A binder at this site has a mixed surface to match: greasy leucine, isoleucine and phenylalanine side chains lie among charged aspartates, an arginine and a lysine, spread over helices and loops. Covering the nonpolar groups pays, but every polar group stripped of water needs a new partner.

The target is a PIN domain-containing protein from Pseudomonadota: MKTYGLDTNVVLRLILDDDPAQRRAALIFGAGLGREHSAFLSLISLLELDWALRSQYGFQKADVATAIGKLLHTRGLAVEHHSMVVQALRLVESSNADFADALIACRSLDVGCVSIKTFDKKAAGKIPGMELLA

The starting binder is a 120-residue nanobody: QVQLQESGGGLVQAGGSLRLSCAASGSTFGFQSMGWYRQAPGKQRELLASIKSGGRTDYADSVKDRFTISRDNAKNTVYLQINSLKPEDTAVYYCNSNSQILLEEITSYWGQGTQVTVSS

Modelled complex:
């Protein structure tokens, strides 16, 4: 079974109906996941997806979390650092943190950082391990 | 399960304006494609305007110069601004939602409707 990388725009077409031809192609590809082929979704694409959904399409934090959660449960789709992404989603739910900030913190702590420095007062208040750089 | 509740209807003089609202509850609003329909007595329900989850809008030719659909994802609400109203716009106006998140089945929901009555 062949495995393909997905860029963010393919994932956006699975979520949004803003390009009918690309959406049809994405849905056909998605229907084959776990049967005809597999796919990989990187953390880089997840962060780009988070930004696009919020900044370009007006999604609320909870809606982005729902989209990412459904990607984690999609047959034949391997999400990079799956358990770390789950942990980041829990922070979004429990503290209303931004997904990108939660994932940055989770990844930094995973590689052995003692904390994450930020200028974002809200992130520092919501996310364990984040602290203001003052 | 999505529940839809329309509001903002009422009696208005010809040439007037109303802003209809449709509040959605119980689901992820950002994924939903929303539509406004109307049904006058003795007529079939007709699609007036739609706004897709990606923001694309489409309008029936009969209303495209007078009606504007918009959405506010922060308030889980879709709006229909209806201007230059005519007596023939008198109808019950319905909100509709359709969603297909990733590979899930399409799910469709309807509101109860709000009455718009345009007097001469």
């Amino acid at each position: 079974m062949k495995t393909y990388g997905l860029d963010t725009n393919v994932v956006l077409r699975l979520i949004l109906d803003d390009d009918p031809a690309q959406r049809r192609a994405a849905l056909i590809f998605g229907a084959g996941l776990g049967r005809e082929h597999s796919a990989f979704l990187s953390l880089i694409s997840l962060l780009e997806l988070d930004w696009a959904l919020r900044s370009q399409y007006g999604f609320q934090k909870a809606d982005v979390a729902t989209a990412i959660g459904k990607l984690l449960h999609t047959r034949g789709l391997a999400v990079e650092h799956h358990s770390m992404v789950v942990q980041a989603l829990r922070l979004v739910e429990s503290s209303n943190a931004d997904f990108a900030d939660a994932l940055i913190a989770c990844r930094s702590l995973d590689v052995g950082c003692v904390s994450i420095k930020t200028f974002d007062k809200k992130a520092a208040g919501k996310i364990p391990g984040m602290e203001l750089l003052a | 399960q999505v529940q839809l509740q329309e509001s903002g209807g009422g009696l208005v003089q010809a040439g007037g304006s109303l802003r209809l609202s449709c509040a959605a509850s119980g689901s992820t609003f950002g994924f939903q494609s929303m539509g406004w329909y109307r049904q006058a007595p003795g007529k079939q329900r007709e699609l007036l305007a739609s706004i897709k989850s990606g923001g694309r809008t489409d309008y029936a030719d009969s209303v495209k110069d007078r009606f504007t659909i918009s959405r506010d994802n922060a308030k889980n609400t879709v709006y229909l601004q209806i201007n230059s109203l005519k007596p023939e716009d008198t109808a019950v106006y319905y909100c509709n939602s359709n969603s297909q998140i990733l590979l899930e089945e399409i799910t469709s929901y309807w509101g109860q409707g709000t009455q718009v009555t345009v007097s001469s």

All structures and changes in binding here come from prediction, not measurement. Each round makes a substitution in the incumbent, the best design so far.

## Round 1: R56S

Binder R56, in CDR2, forms a salt bridge with target D17 and rests against P20. Would R56S make predicted binding better or worse?

Worse, so the starting design stays. Serine only grazes D17, probably because it lacks both the reach and the charge of arginine.

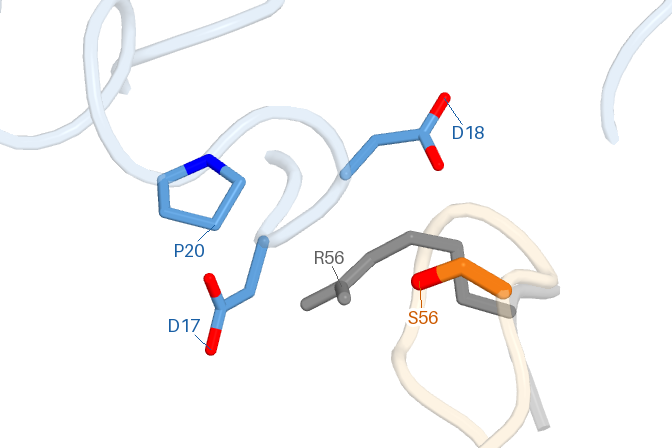
R56S near target D17, D18 and P20, with the old side chain gray, the new one orange and target residues blue. Here and below, any dashes link polar atoms that lie close in one sampled model; the text counts only contacts that most of the models share.

## Round 2: R56H

True or false: R56H, replacing the same partner of target D17 and P20, strengthens predicted binding?

False; it weakens. Histidine finds no lasting contact. Binder K52 picks up a salt bridge to D17, but apparently cannot make up for the arginine.

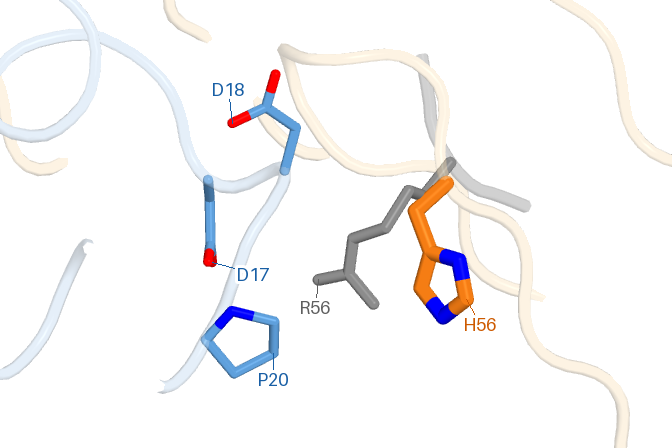
R56H beside target D17, D18 and P20.

## Round 3: F31M

Binder F31, in CDR1, lies against target I15, F59, D63, T66 and A67. If the budget covers only variants expected to bind better, does F31M qualify?

It does; predicted binding rises, and F31M is carried forward. Methionine trades D63 for K70 and keeps the other contacts. Binder S27 now touches target A62 and hydrogen-bonds to T66, and binder S53 meets target L16, while binder G30 loses its backbone hydrogen bond to D63. A slimmer, flexible side chain may let the loop settle better on this largely nonpolar patch.

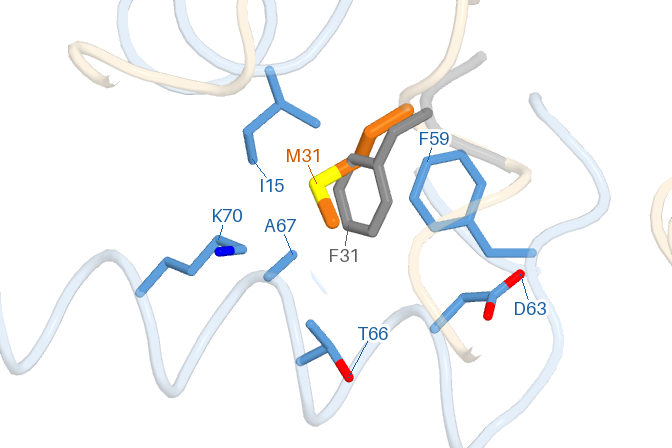
F31M among target I15, F59, D63, T66, A67 and K70.

## Round 4: Q100Y

In CDR3, binder Q100 touches target L27 and hydrogen-bonds through its backbone to R23. Would Q100Y help or hurt modelled binding?

It hurts greatly. No reliable bound structure emerges, so contacts cannot explain the loss. The rigid ring may be too bulky here.

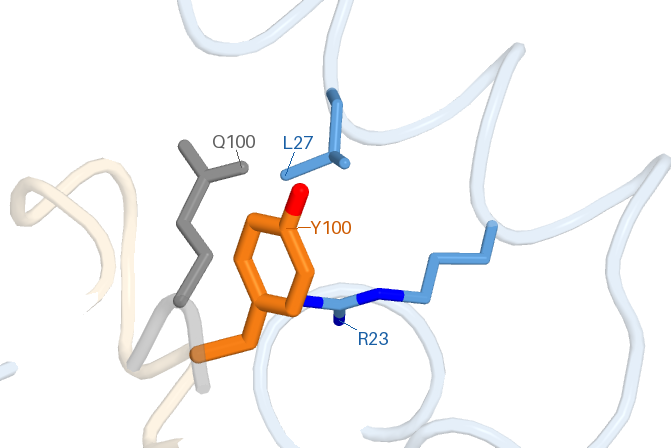
Q100Y with target R23 and L27.

## Round 5: L102E

Binder L102, in CDR3, nestles against target L14, I15 and K70, with a backbone-to-backbone hydrogen bond to L14. True or false: L102E improves computed binding?

False; it becomes far weaker, and the binder cannot be placed with confidence. Burying a carboxylate among nonpolar side chains is probably too costly, even with K70 nearby.

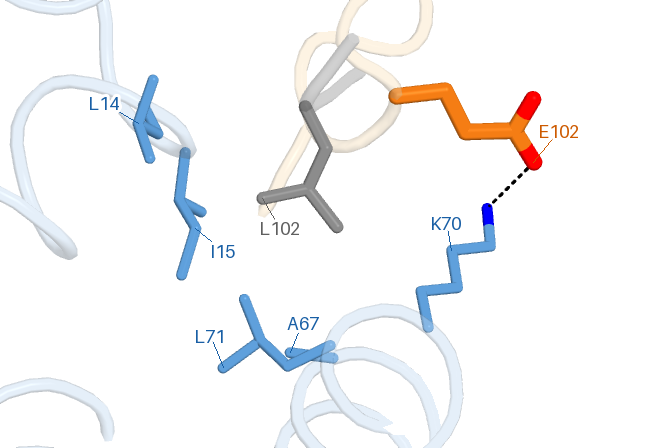
L102E with target L14, I15, A67, K70 and L71.

## Round 6: R56H

With F31M in place, binder R56 salt-bridges to target D17, hydrogen-bonds to its backbone and touches D18 and P20. Does R56H earn a place in a budget reserved for predicted gains?

It doesn't; modelled binding falls. As in round 2, histidine loses touch with the target while binder K52 pairs with D17, suggesting that the preference for arginine holds with either residue at 31.

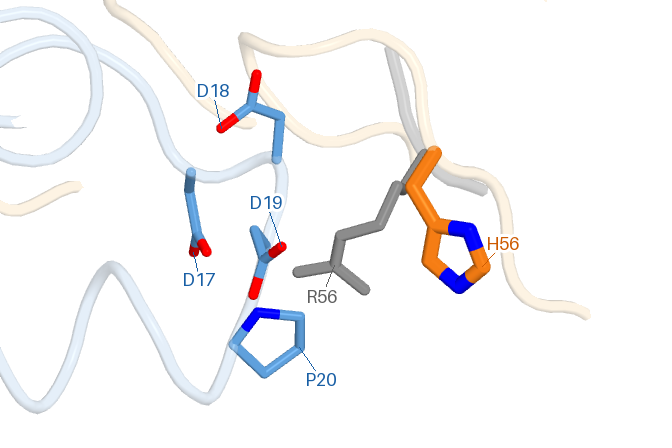
R56H near target D17, D18, D19 and P20.

## Round 7: L103S

Binder L103, in CDR3, sits against target G30. Is the L103S variant expected to bind better or worse?

Far worse. Serine hydrogen-bonds to the backbone of target L27 and A31 and touches A31, and binder T28 meets target T66. However, binder S27, L102 and E104 lose their packing against target A62, I15 and K70, respectively. The new hydrogen bonds, which must compete with water, seem a poor exchange for leucine's nonpolar cover.

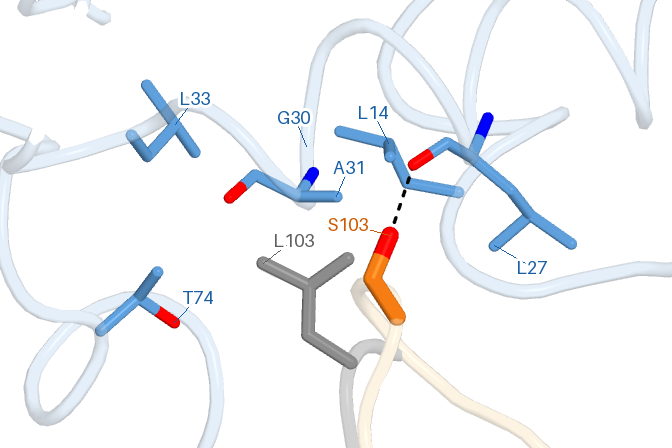
L103S with target residues including L27, G30 and A31.

## Round 8: R56Y

Binder R56 still engages target D17, D18 and P20. True or false: R56Y tightens predicted binding?

False; it weakens. Tyrosine makes no persistent contact, and binder K52 again pairs with D17. Size alone does not appear to replace arginine.

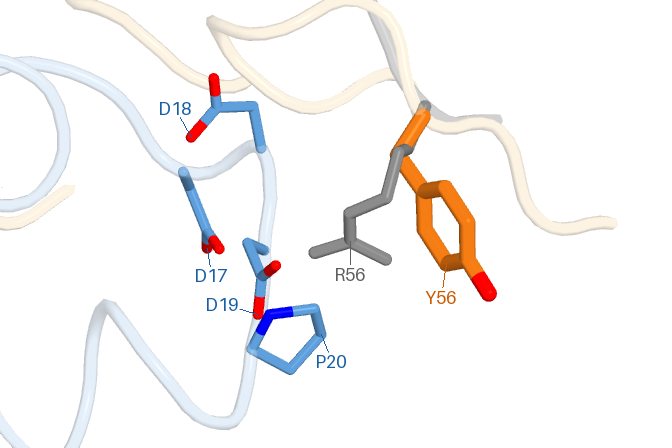
R56Y beside target D17, D18, D19 and P20.

## Round 9: S27R

Binder S27, in CDR1, touches target A62 and hydrogen-bonds to T66. With funds only for predicted improvements, is S27R worth making?

Yes; computed binding goes up, and S27R/F31M becomes the incumbent. Arginine keeps A62 but gives up the T66 bond. Binder G30 regains its backbone hydrogen bond to target D63, and the backbones of framework N73 and A74 bond to target Q60. Arginine forms no salt bridge, so the benefit may come from a shift in how the binder sits.

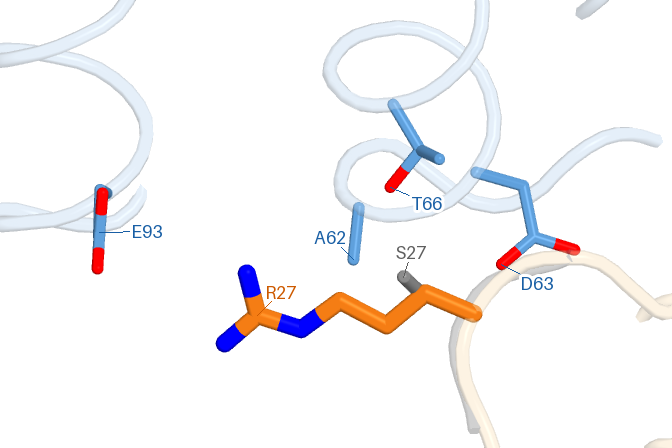
S27R with target A62, D63, T66 and E93.

## Round 10: L102H

Binder L102 now contacts target L14, I15, K70 and L71 and retains its backbone bond to L14. Would L102H raise or lower predicted affinity?

It lowers it sharply, leaving no trustworthy bound arrangement. Alongside L102E, this suggests that the patch tolerates polar side chains poorly.

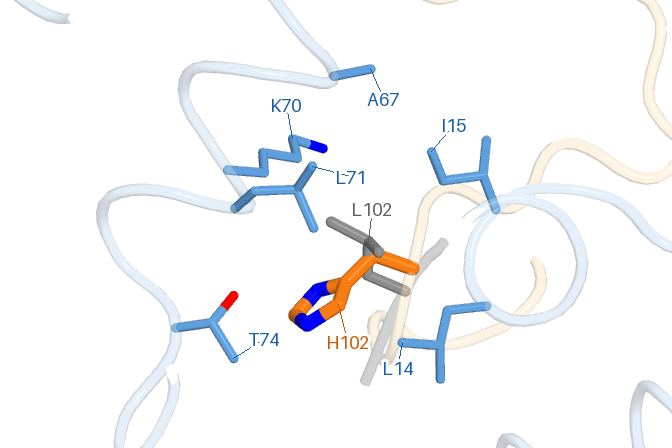
L102H among target L14, I15, A67, K70, L71 and T74.

## Round 11: R56K

In this incumbent, the only steady contact of binder R56 is target P20. True or false: R56K strengthens modelled binding?

False; it drops steeply. Lysine holds no contact, and binder R27, G30 and M31 lose their links to target A62, D63 and K70, respectively. Positive charge alone seems insufficient. Arginine's reach and flat guanidinium group may be what every replacement lacks.

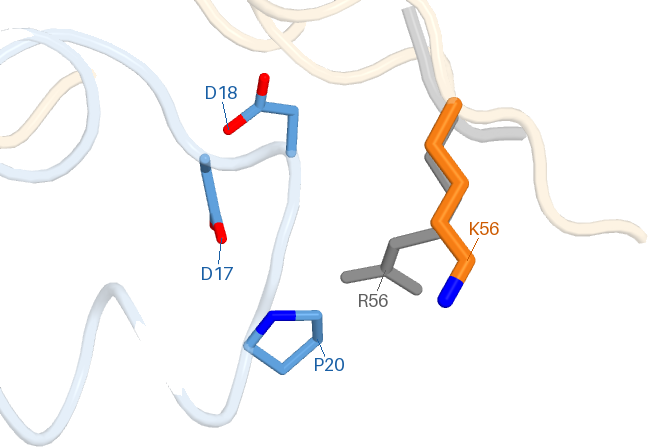
R56K near target D17, D18 and P20.

## Round 12: R27T

Binder R27 leans on target A62. Does R27T make the cut if only predicted gains are funded?

No; expected binding is much weaker. Threonine merely brushes target D63, and binder N73, A74 and N76 all lose their hydrogen bonds to target Q60. The short, branched side chain may not support the seating that arginine allows.

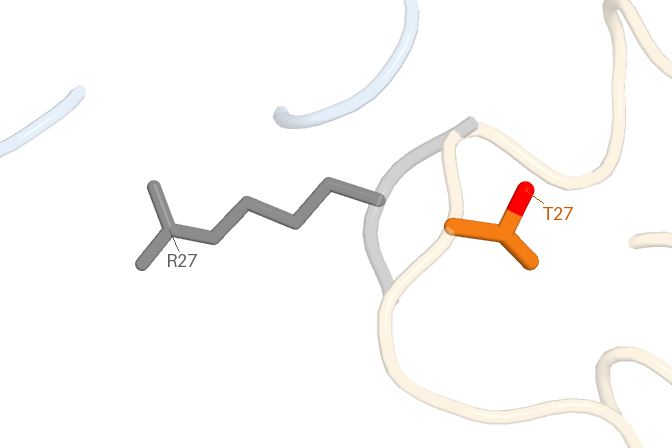
R27T, with the old binder laid onto the new pose and no target residue close enough to draw.

## Round 13: S99D

Binder S99, in CDR3, has no stable contact with the target. Would S99D leave predicted binding better or worse?

Much worse, with no dependable placement of the binder. The contacts offer no explanation, though an added charge might disturb the shape of CDR3.

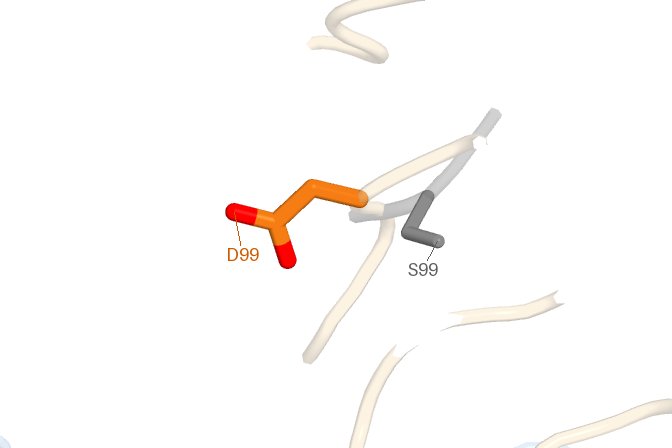
S99D laid onto the earlier design's pose, with no target residue close enough to draw.

## Round 14: G30S

Binder G30, in CDR1, hydrogen-bonds through its backbone to target D63. True or false: G30S improves computed binding?

False; it is essentially unchanged, and the incumbent stays. Serine keeps that bond, adds another to D63 and touches F59 and D63. Binder R27 and N73 gain hydrogen bonds to target T66 and G58, respectively. Meanwhile binder M31 loses target K70, and binder N73 and A74 lose target Q60, so gains and losses plausibly cancel.

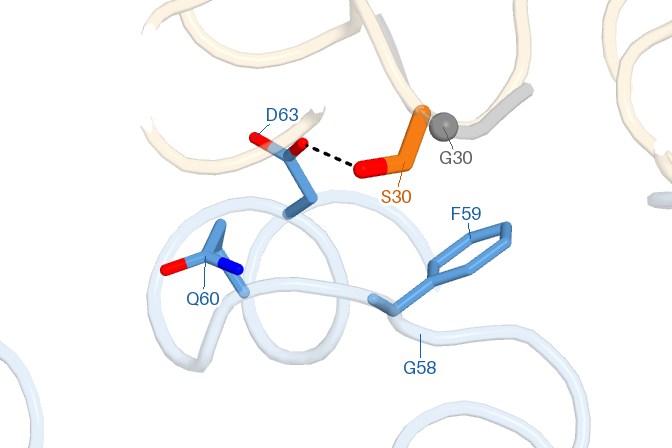
G30S with target G58, F59, Q60 and D63.

## Round 15: R27Y

R27Y replaces the binder arginine resting on target A62. Does it qualify for a budget limited to predicted improvements?

It doesn't; modelled binding falls a long way. Tyrosine finds no steady partner, and although binder T28 meets target T66, the framework bonds to target Q60 vanish, as with threonine. Bulk alone apparently cannot preserve the binder's seating.

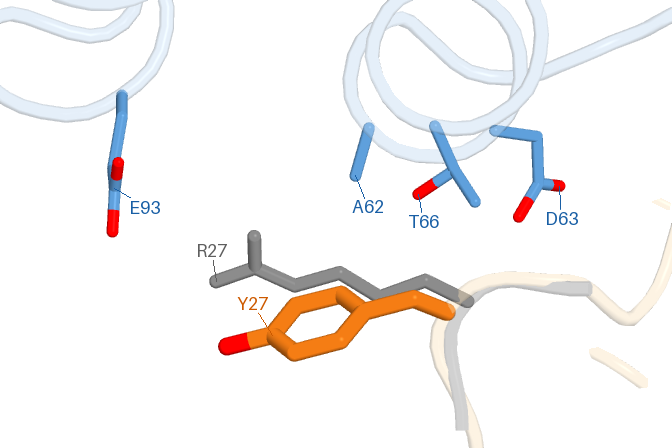
R27Y with target A62, D63, T66 and E93.

## The resulting design

The best design is S27R/F31M: QVQLQESGGGLVQAGGSLRLSCAASGRTFGMQSMGWYRQAPGKQRELLASIKSGGRTDYADSVKDRFTISRDNAKNTVYLQINSLKPEDTAVYYCNSNSQILLEEITSYWGQGTQVTVSS

It is predicted to bind far better than the start, with moderate confidence in the modelled interface.

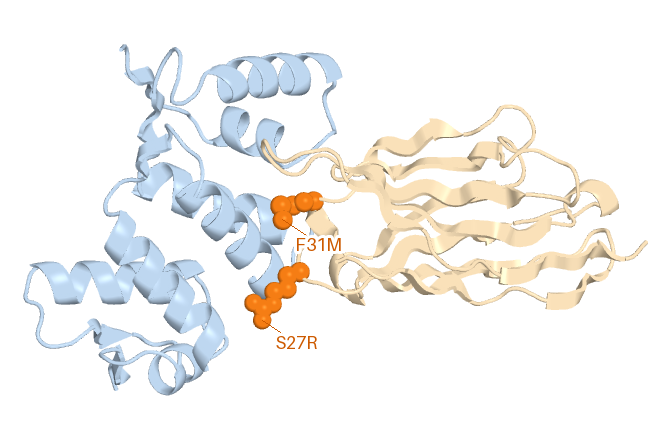
The whole complex, with the target pale blue, the binder pale orange and the S27R/F31M side chains as orange spheres.

## What this target wants

The predictions favor a nonpolar center: methionine over phenylalanine at binder position 31, against target I15, F59 and A67; leucine at 102, against target L14, I15 and L71; and leucine at 103, over target G30.

Around that center they favor arginine at binder position 27, beside target A62, arginine at 56, beside target P20, and glutamine over tyrosine at 100. Glycine and serine serve about equally at binder position 30. The salt bridge from binder E104 to target K70 and the framework bonds to target Q60 are also part of the modelled interface, though no substitution tests them directly.

The predictions argue against polar replacements for the two leucines, aspartate at 99, and exchanging either arginine for a residue that offers only similar size or, at 56, only the same charge.